# Designing a minibinder for ribosomal protein uL23

A methionine sits on an exposed strand of large ribosomal subunit protein uL23, a flexible, oily side chain among threonines and lysines. This protein, from candidate-phyla bacteria, is our target.

Target sequence: MSQVVLIPHISEKAIALADTGTYVFQVPTSSNKIEIAKTVEQTFKVKVVKVTTMITKGKQVSRRYGKHAGSRKEVKKALVTLKKGDSIKLFEEGAK

Starting binder, 63 residues: DGEDEDPPLSEDQEDHFLLIVEIAMRMADLAAKLGLPDEAQRLAIAIIDNAEEFYHRLAEENQ

Backbone model:
């Protein structure tokens, strides 16, 4: 099985979700919910009960900051809800 | 059918969706303490599923 690259998305809202058992990852736009769920289950040894995906606009950069012709990449994010009792430690530093 | 190619959400829409997911999961946690953990989890997932459809449709209308 191919593995999906998972980049933890750390934000105030993502940390709050992690406290409830839902974790936000940045994923390749070509990935799908099934691949994401399998990769998370295998990588973190947890059981996934729901995967939600969304695409958002990348950051808007000002003219002064954005030397790369102002192009904006869309970012695909996955909200992965785990079985109650399971957790992913990558988010613990922000969780209290 | 085209679910994986949904239109992009704005930052506000993403924030609102994340908040709805948080609320659903917190409600499920409280309901599970009343003794219906499987039902509470199914309810949370149903809320999240409906919110996903709603926000993607909203993004579609706003282009």
């Amino acid at each position: 099985m191919s593995q999906v690259v998972l980049i933890p998305h750390i934000s105030e809202k993502a940390i709050a979700l992690a406290d409830t058992g839902t974790y936000v990852f940045q994923v390749p736009t070509s990935s799908n919910k099934i691949e994401i769920a399998k990769t998370v289950e295998q990588t973190f040894k947890v059981k996934v009960v729901k995967v939600t995906t969304m695409i958002t606009k990348g950051k808007q950069v000002s003219r002064r900051y954005g030397k790369h012709a102002g192009s904006r990449k869309e970012v695909k994010k996955a909200l992965v809800t785990l079985k109650k009792g399971d957790s992913i430690k990558l988010f613990e530093e922000g969780a209290k | 059918d085209g679910e994986d190619e949904d239109p992009p959400l704005s930052e506000d829409q993403e924030d609102h969706f994340l908040l709805i997911v948080e609320i659903a999961m917190r409600m499920a946690d409280l309901a599970a303490k009343l003794g219906l953990p499987d039902e509470a989890q199914r309810l949370a997932i149903a809320i999240i599923d409906n919110a996903e459809e709603f926000y993607h449709r909203l993004a579609e209308e706003n282009q």

The binder lays a short strand beside target Met54 and Ile55. Its first helix covers target Met54, Leu17 and Leu79, while its second offers acidic side chains to target Lys33 and Lys50. Each candidate makes replacements in the working design, the best binder so far. All structures and binding effects are computed rather than measured, and may be mistaken.

## 1. Position 6

Problem: Is proline in place of Asp6 likely to harm binding?

Solution: No, it is predicted to be neutral. Either residue in this binder loop only grazes target Ile55. The working design keeps Asp6.

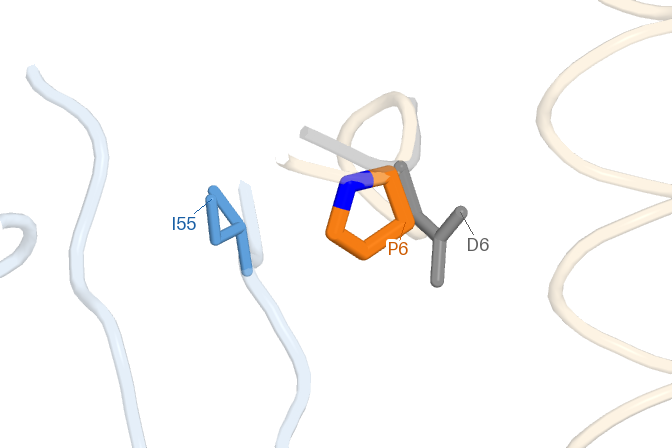
Proline in place of Asp6 near target Ile55, with the old side chain gray, the new one orange and the target blue. The close-ups each come from a single predicted structure, whose polar contacts are dashed; the description keeps to bonds found in a majority of the models.

## 2. Positions 8 and 14

Problem: Where do histidine in place of Pro8 and threonine in place of Glu14 belong: stronger binder, weaker binder or no change?

Solution: No predicted change, so neither is kept. On the first helix, the shorter, uncharged Thr14 still hydrogen-bonds to target Thr56 but loses the salt bridge to target Lys77. New bonds, from binder His8 to target Glu74 and binder Asp6 to target Thr53 and Lys76, may compensate.

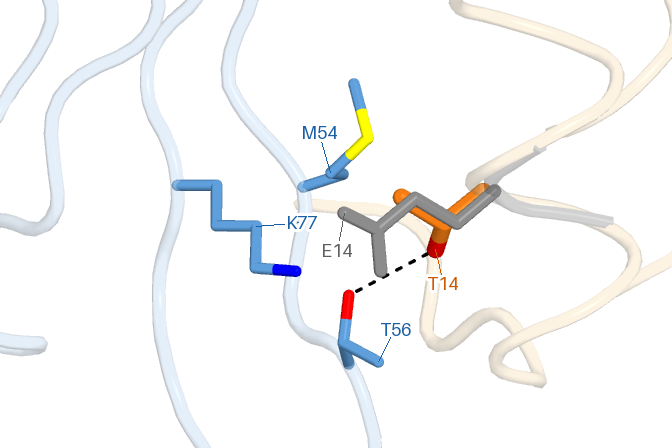
Threonine in place of Glu14, with target Met54, Thr56 and Lys77.

## 3. Positions 17, 18, 32 and 52

Problem: Say we put leucine in place of Phe17, isoleucine in place of Leu18, lysine in place of Ala32 and phenylalanine in place of Glu52. Gain, loss or no real change?

Solution: A large predicted loss, with no reliable bound structure. Disturbing Phe17's packing on target Met54 and Leu79, or removing Glu52's salt bridges, could be responsible, but the effects cannot be separated.

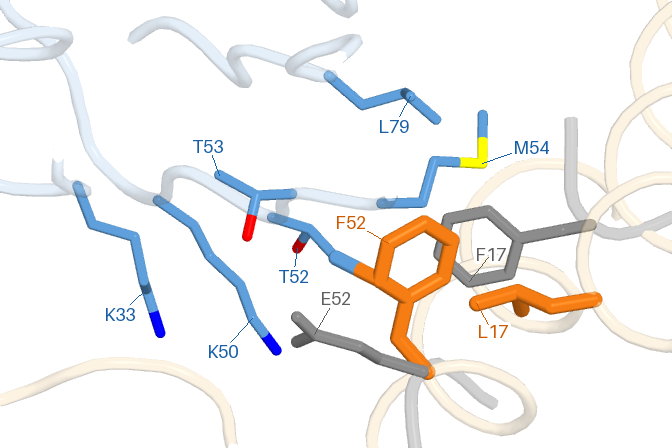
Phenylalanine in place of Glu52 and leucine in place of Phe17, with target Lys33, Lys50, Met54 and Leu79.

## 4. Position 41

Problem: Does valine in place of Gln41 weaken binding?

Solution: Yes, in the prediction it does. From the second helix, glutamine brushes target Val49 and Leu82 through Lys84, whereas valine makes no lasting contact. Such light contacts do not clearly explain the loss.

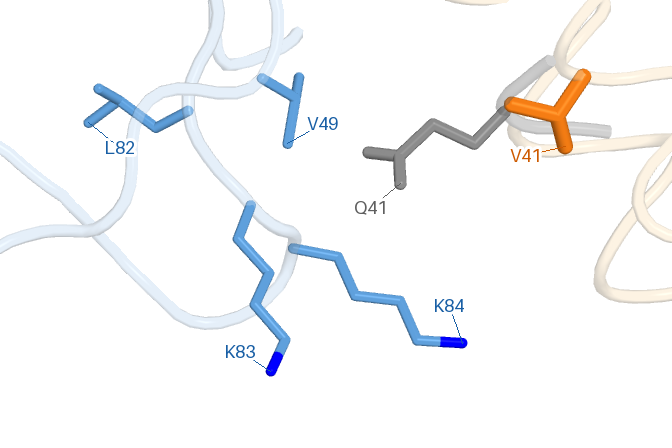
Valine in place of Gln41, with target Val49, Leu82, Lys83 and Lys84.

## 5. Positions 9, 18, 21 and 26

Problem: Are glutamine in place of Leu9, phenylalanine in place of Leu18, threonine in place of Val21 and lysine in place of Arg26 neutral together?

Solution: No, they are predicted to be very detrimental, leaving the binder's placement uncertain. Binder Leu9 normally rests on target Met54, and binder Leu18 and Val21 on target Leu17 and Leu79. Added polarity or bulk may spoil this oily fit.

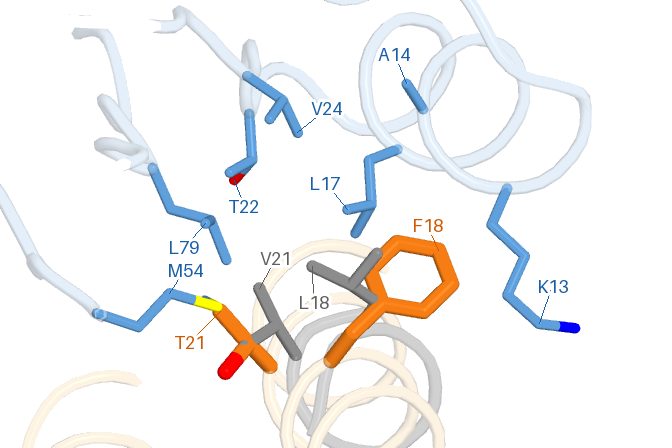
Phenylalanine in place of Leu18 and threonine in place of Val21, overlaid on the earlier pose near target Leu17, Thr22 and Leu79.

## 6. Position 52

Problem: Does glutamine in place of Glu52 favor or disfavor binding?

Solution: It is expected to do neither. This second-helix position trades salt bridges with target Lys33 and Lys50 for a hydrogen bond to the backbone of target Thr53, suggesting its charge is dispensable. Glu52 stays.

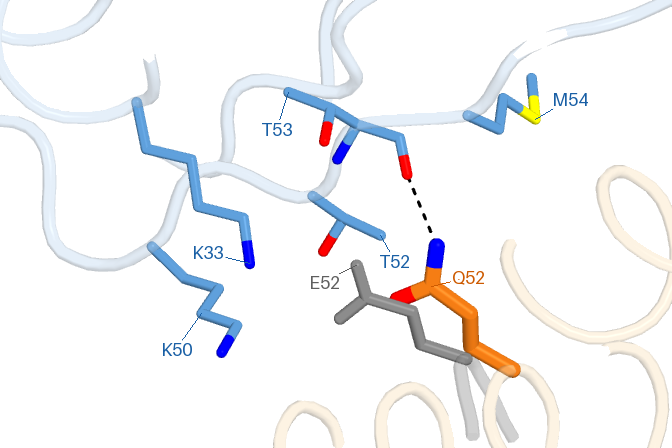
Glutamine in place of Glu52, with target Lys33, Lys50 and Thr53.

## 7. Positions 4, 17, 48 and 49

Problem: Are leucine in place of Asp4, leucine in place of Phe17, valine in place of Ile48 and glutamine in place of Asp49 likely to be harmful?

Solution: Yes, the predicted harm is large, and no dependable complex emerges. Binder Asp49's salt bridge to target Lys50 becomes impossible. Losing Phe17's ring, as in candidate 3, is another suspect, though neither candidate isolates it.

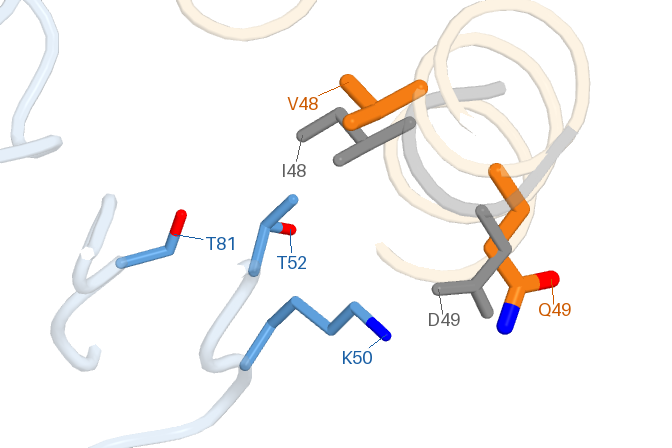
Glutamine in place of Asp49 and valine in place of Ile48, overlaid on the earlier pose near target Lys50, Thr52 and Thr81.

## 8. Position 21

Problem: Does tryptophan in place of Val21 give a stronger binder, a weaker binder or no change?

Solution: A weaker binder, as modelled. The ring keeps valine's contacts with target Leu17, Thr22 and Leu79 and adds target Thr52. However, binder Leu9, Phe17 and Met25 lose packing, so its bulk may displace other parts of the interface.

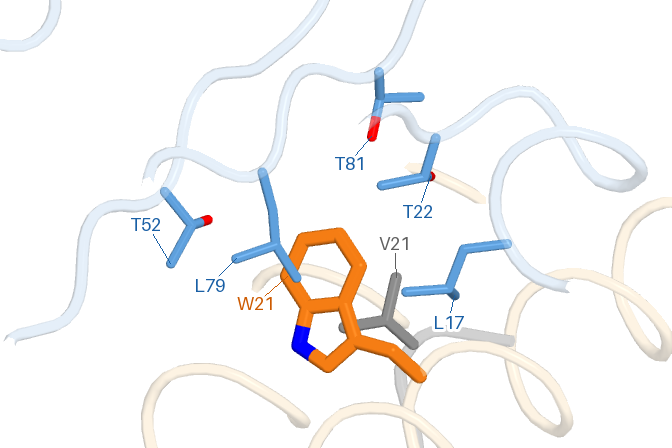
Tryptophan in place of Val21, with target Leu17, Thr22, Thr52 and Leu79.

## 9. Position 7

Problem: Say we put leucine in place of Pro7. Gain, loss or no real change?

Solution: A predicted gain, and Leu7 joins the working design. Proline only skims target Ile55, while leucine packs against target Met54 and forms backbone hydrogen bonds with target Thr53 and Ile55. Proline lacks a backbone NH, so replacing it probably lets the strands pair more fully.

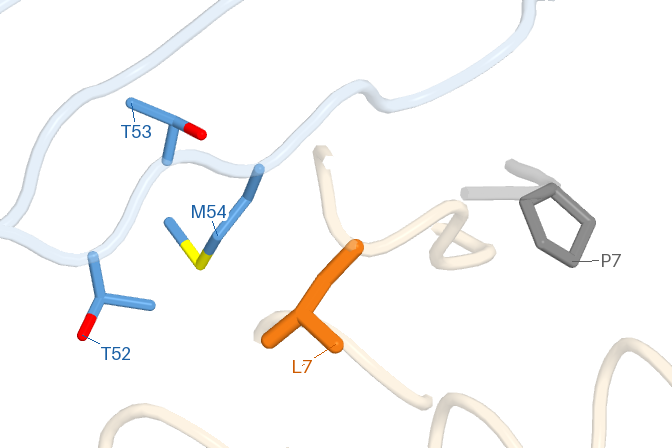
Leucine in place of Pro7, with the old binder overlaid on the new pose near target Thr52, Thr53 and Met54.

## 10. Positions 6, 21, 22 and 34

Problem: Do proline in place of Asp6, alanine in place of Val21, leucine in place of Glu22 and glutamine in place of Leu34 weaken binding?

Solution: No, they strengthen predicted binding, and all are kept. Binder Pro6 exchanges aspartate's polar bonds for broader packing along target Thr53 to Ile55. On the first helix, Leu22 reaches target Ala16 as well as Leu17, Ala21 makes lighter contact than valine, and Gln34 makes none. No single replacement can claim the credit.

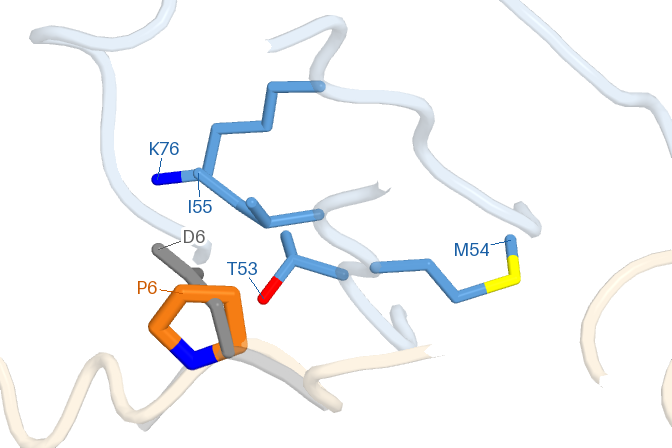
Proline in place of Asp6, with target Thr53, Met54, Ile55 and Lys76.

## 11. Positions 7, 9, 15 and 41

Problem: Are valine in place of Leu7, histidine in place of Leu9, glycine in place of Asp15 and tyrosine in place of Gln41 neutral together?

Solution: No, they are computed to be severely detrimental, with no trustworthy binding arrangement. The set removes both strand leucines covering target Met54 and a salt bridge to target Lys13. Glycine may also loosen the first helix.

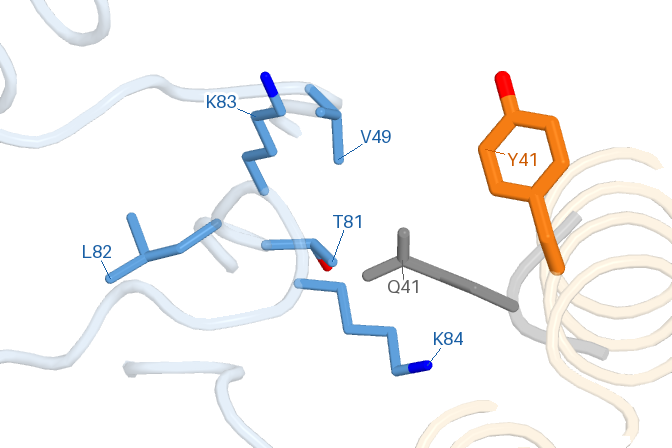
Tyrosine in place of Gln41, overlaid on the earlier pose near target Val49, Leu82 and Lys84.

## 12. Positions 1 and 5

Problem: Do glycine in place of Asp1 and tyrosine in place of Glu5 favor or disfavor binding?

Solution: They disfavor it in the prediction. Neither loop position grips the target before or after. Nearby, binder Pro6 loses packing on target Thr53 and Met54, so the cost may be indirect.

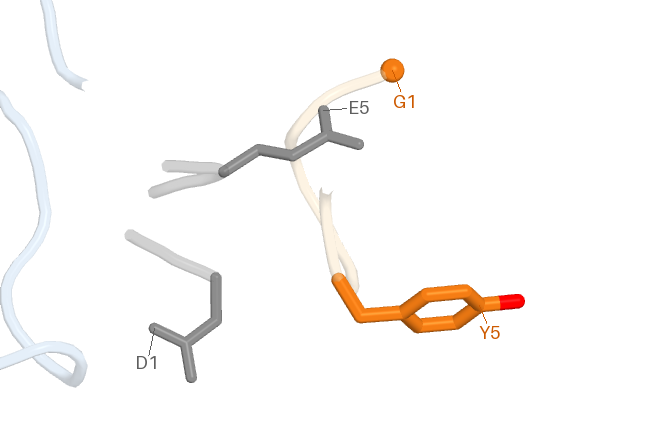
Tyrosine in place of Glu5 and glycine in place of Asp1, with the old binder overlaid on the new pose.

## 13. Positions 1, 8, 41 and 50

Problem: Are glycine in place of Asp1, leucine in place of Pro8, leucine in place of Gln41 and arginine in place of Asn50 likely to be harmful?

Solution: No, they are predicted to help, and all carry forward. The new residues touch the target lightly at most, and Leu41 gives up a hydrogen bond to target Leu82. Binder Leu9 switches its backbone bond from target Thr56 to Lys57, but the contacts offer no clear explanation.

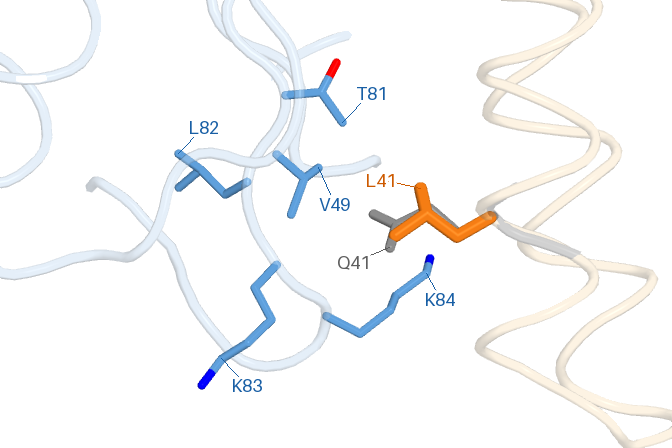
Leucine in place of Gln41, with target Val49, Thr81, Leu82 and Lys84.

## 14. Positions 2 and 5

Problem: Where do proline in place of Gly2 and tyrosine in place of Glu5 belong: stronger binder, weaker binder or no change?

Solution: Stronger binder, as computed, and both are kept. Neither engages the target much, but binder Asp4 gains a hydrogen bond to target Lys33's backbone, and binder Phe17 regains target Leu79. Tyr5 also appears in the losing candidate 12, so the accompanying residues seem to matter.

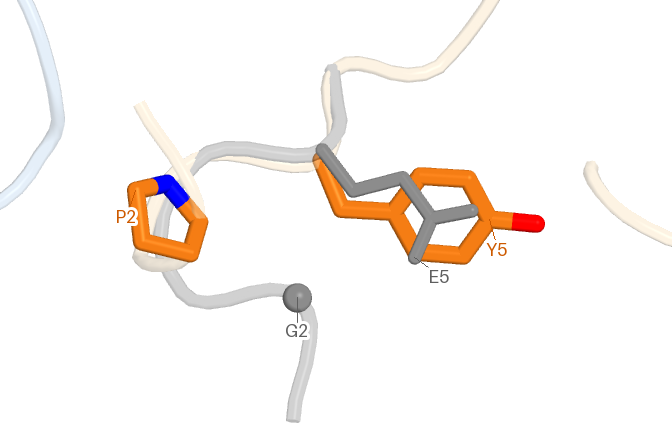
Tyrosine in place of Glu5 and proline in place of Gly2.

## 15. Positions 11 and 25

Problem: Say we put leucine in place of Glu11 and tyrosine in place of Met25. Gain, loss or no real change?

Solution: A large predicted loss, without a credible docked structure. A rigid ring may not fit where flexible Met25 meets target Thr20 and Thr81. Removing Glu11's charge near target Lys57 and Lys59 could also contribute.

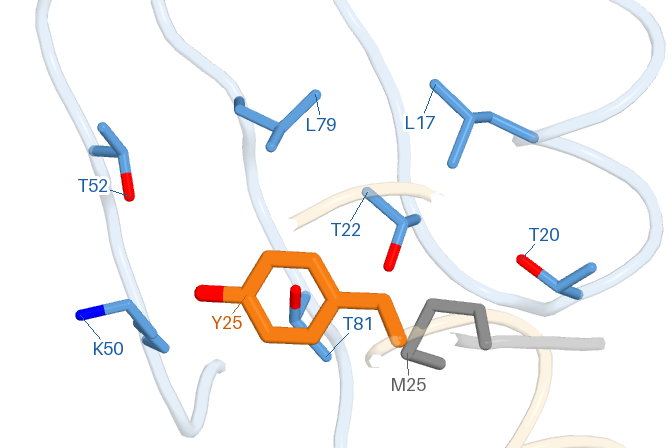
Tyrosine in place of Met25, overlaid on the earlier pose near target Thr20, Thr22 and Thr81.

## 16. Positions 3, 14, 38 and 48

Problem: Do lysine in place of Glu3, aspartate in place of Glu14, glutamate in place of Asp38 and glutamate in place of Ile48 weaken binding?

Solution: Yes, predicted binding falls sharply, and the binder cannot be placed reliably. Asp14 may fall short of target Lys77, although candidate 2 tolerates losing that bridge. A charge at formerly hydrophobic position 48 might instead unsettle the second helix.

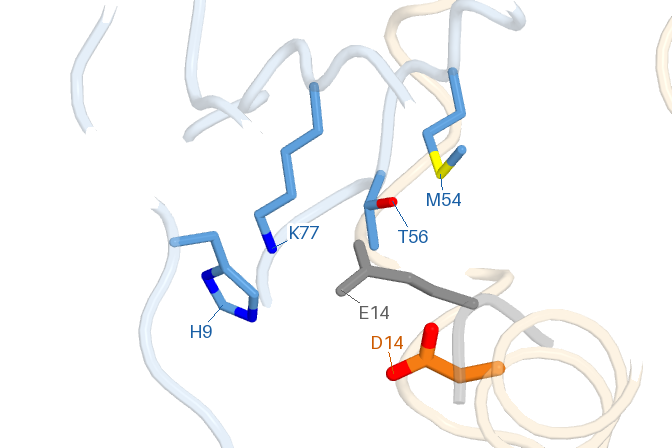
Aspartate in place of Glu14, overlaid on the earlier pose near target Met54, Thr56 and Lys77.

## What this target wants

Candidate 14 is the best design, combining its replacements with those of candidates 9, 10 and 13. It is predicted to bind far better than the start, with a confidently modelled interface.

Final sequence: GPEDYPLLLSEDQEDHFLLIALIAMRMADLAAKQGLPDEALRLAIAIIDRAEEFYHRLAEENQ

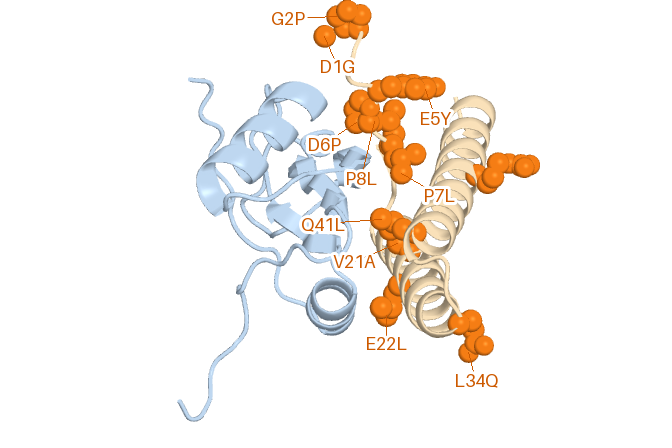
The final complex, with the target pale blue, the binder pale orange and side chains that differ from the start as orange spheres.

The predictions favor a binder strand paired along target Thr53 to Lys57, with binder Leu7, Leu9 and aromatic Phe17 around target Met54. Leucine at position 7 is the only gain traced to a single replacement. Hydrophobic binder Leu18, Leu22 and Met25 cover the target helix around Leu17 and Thr20.

Acidic side chains border this core: binder Asp4, Glu14, Asp15 and Asp29 meet target Lys76, Lys77, Lys13 and Lys84, respectively. Binder Asp49 and Glu52 share target Lys50, though glutamine serves about equally well at 52.

In the binder, the predictions argue against proline at 7, tryptophan at 21 and valine at 41. They also suggest caution with a smaller residue at 17, polar residues at 9 or a ring at 25, although those appear only alongside other replacements.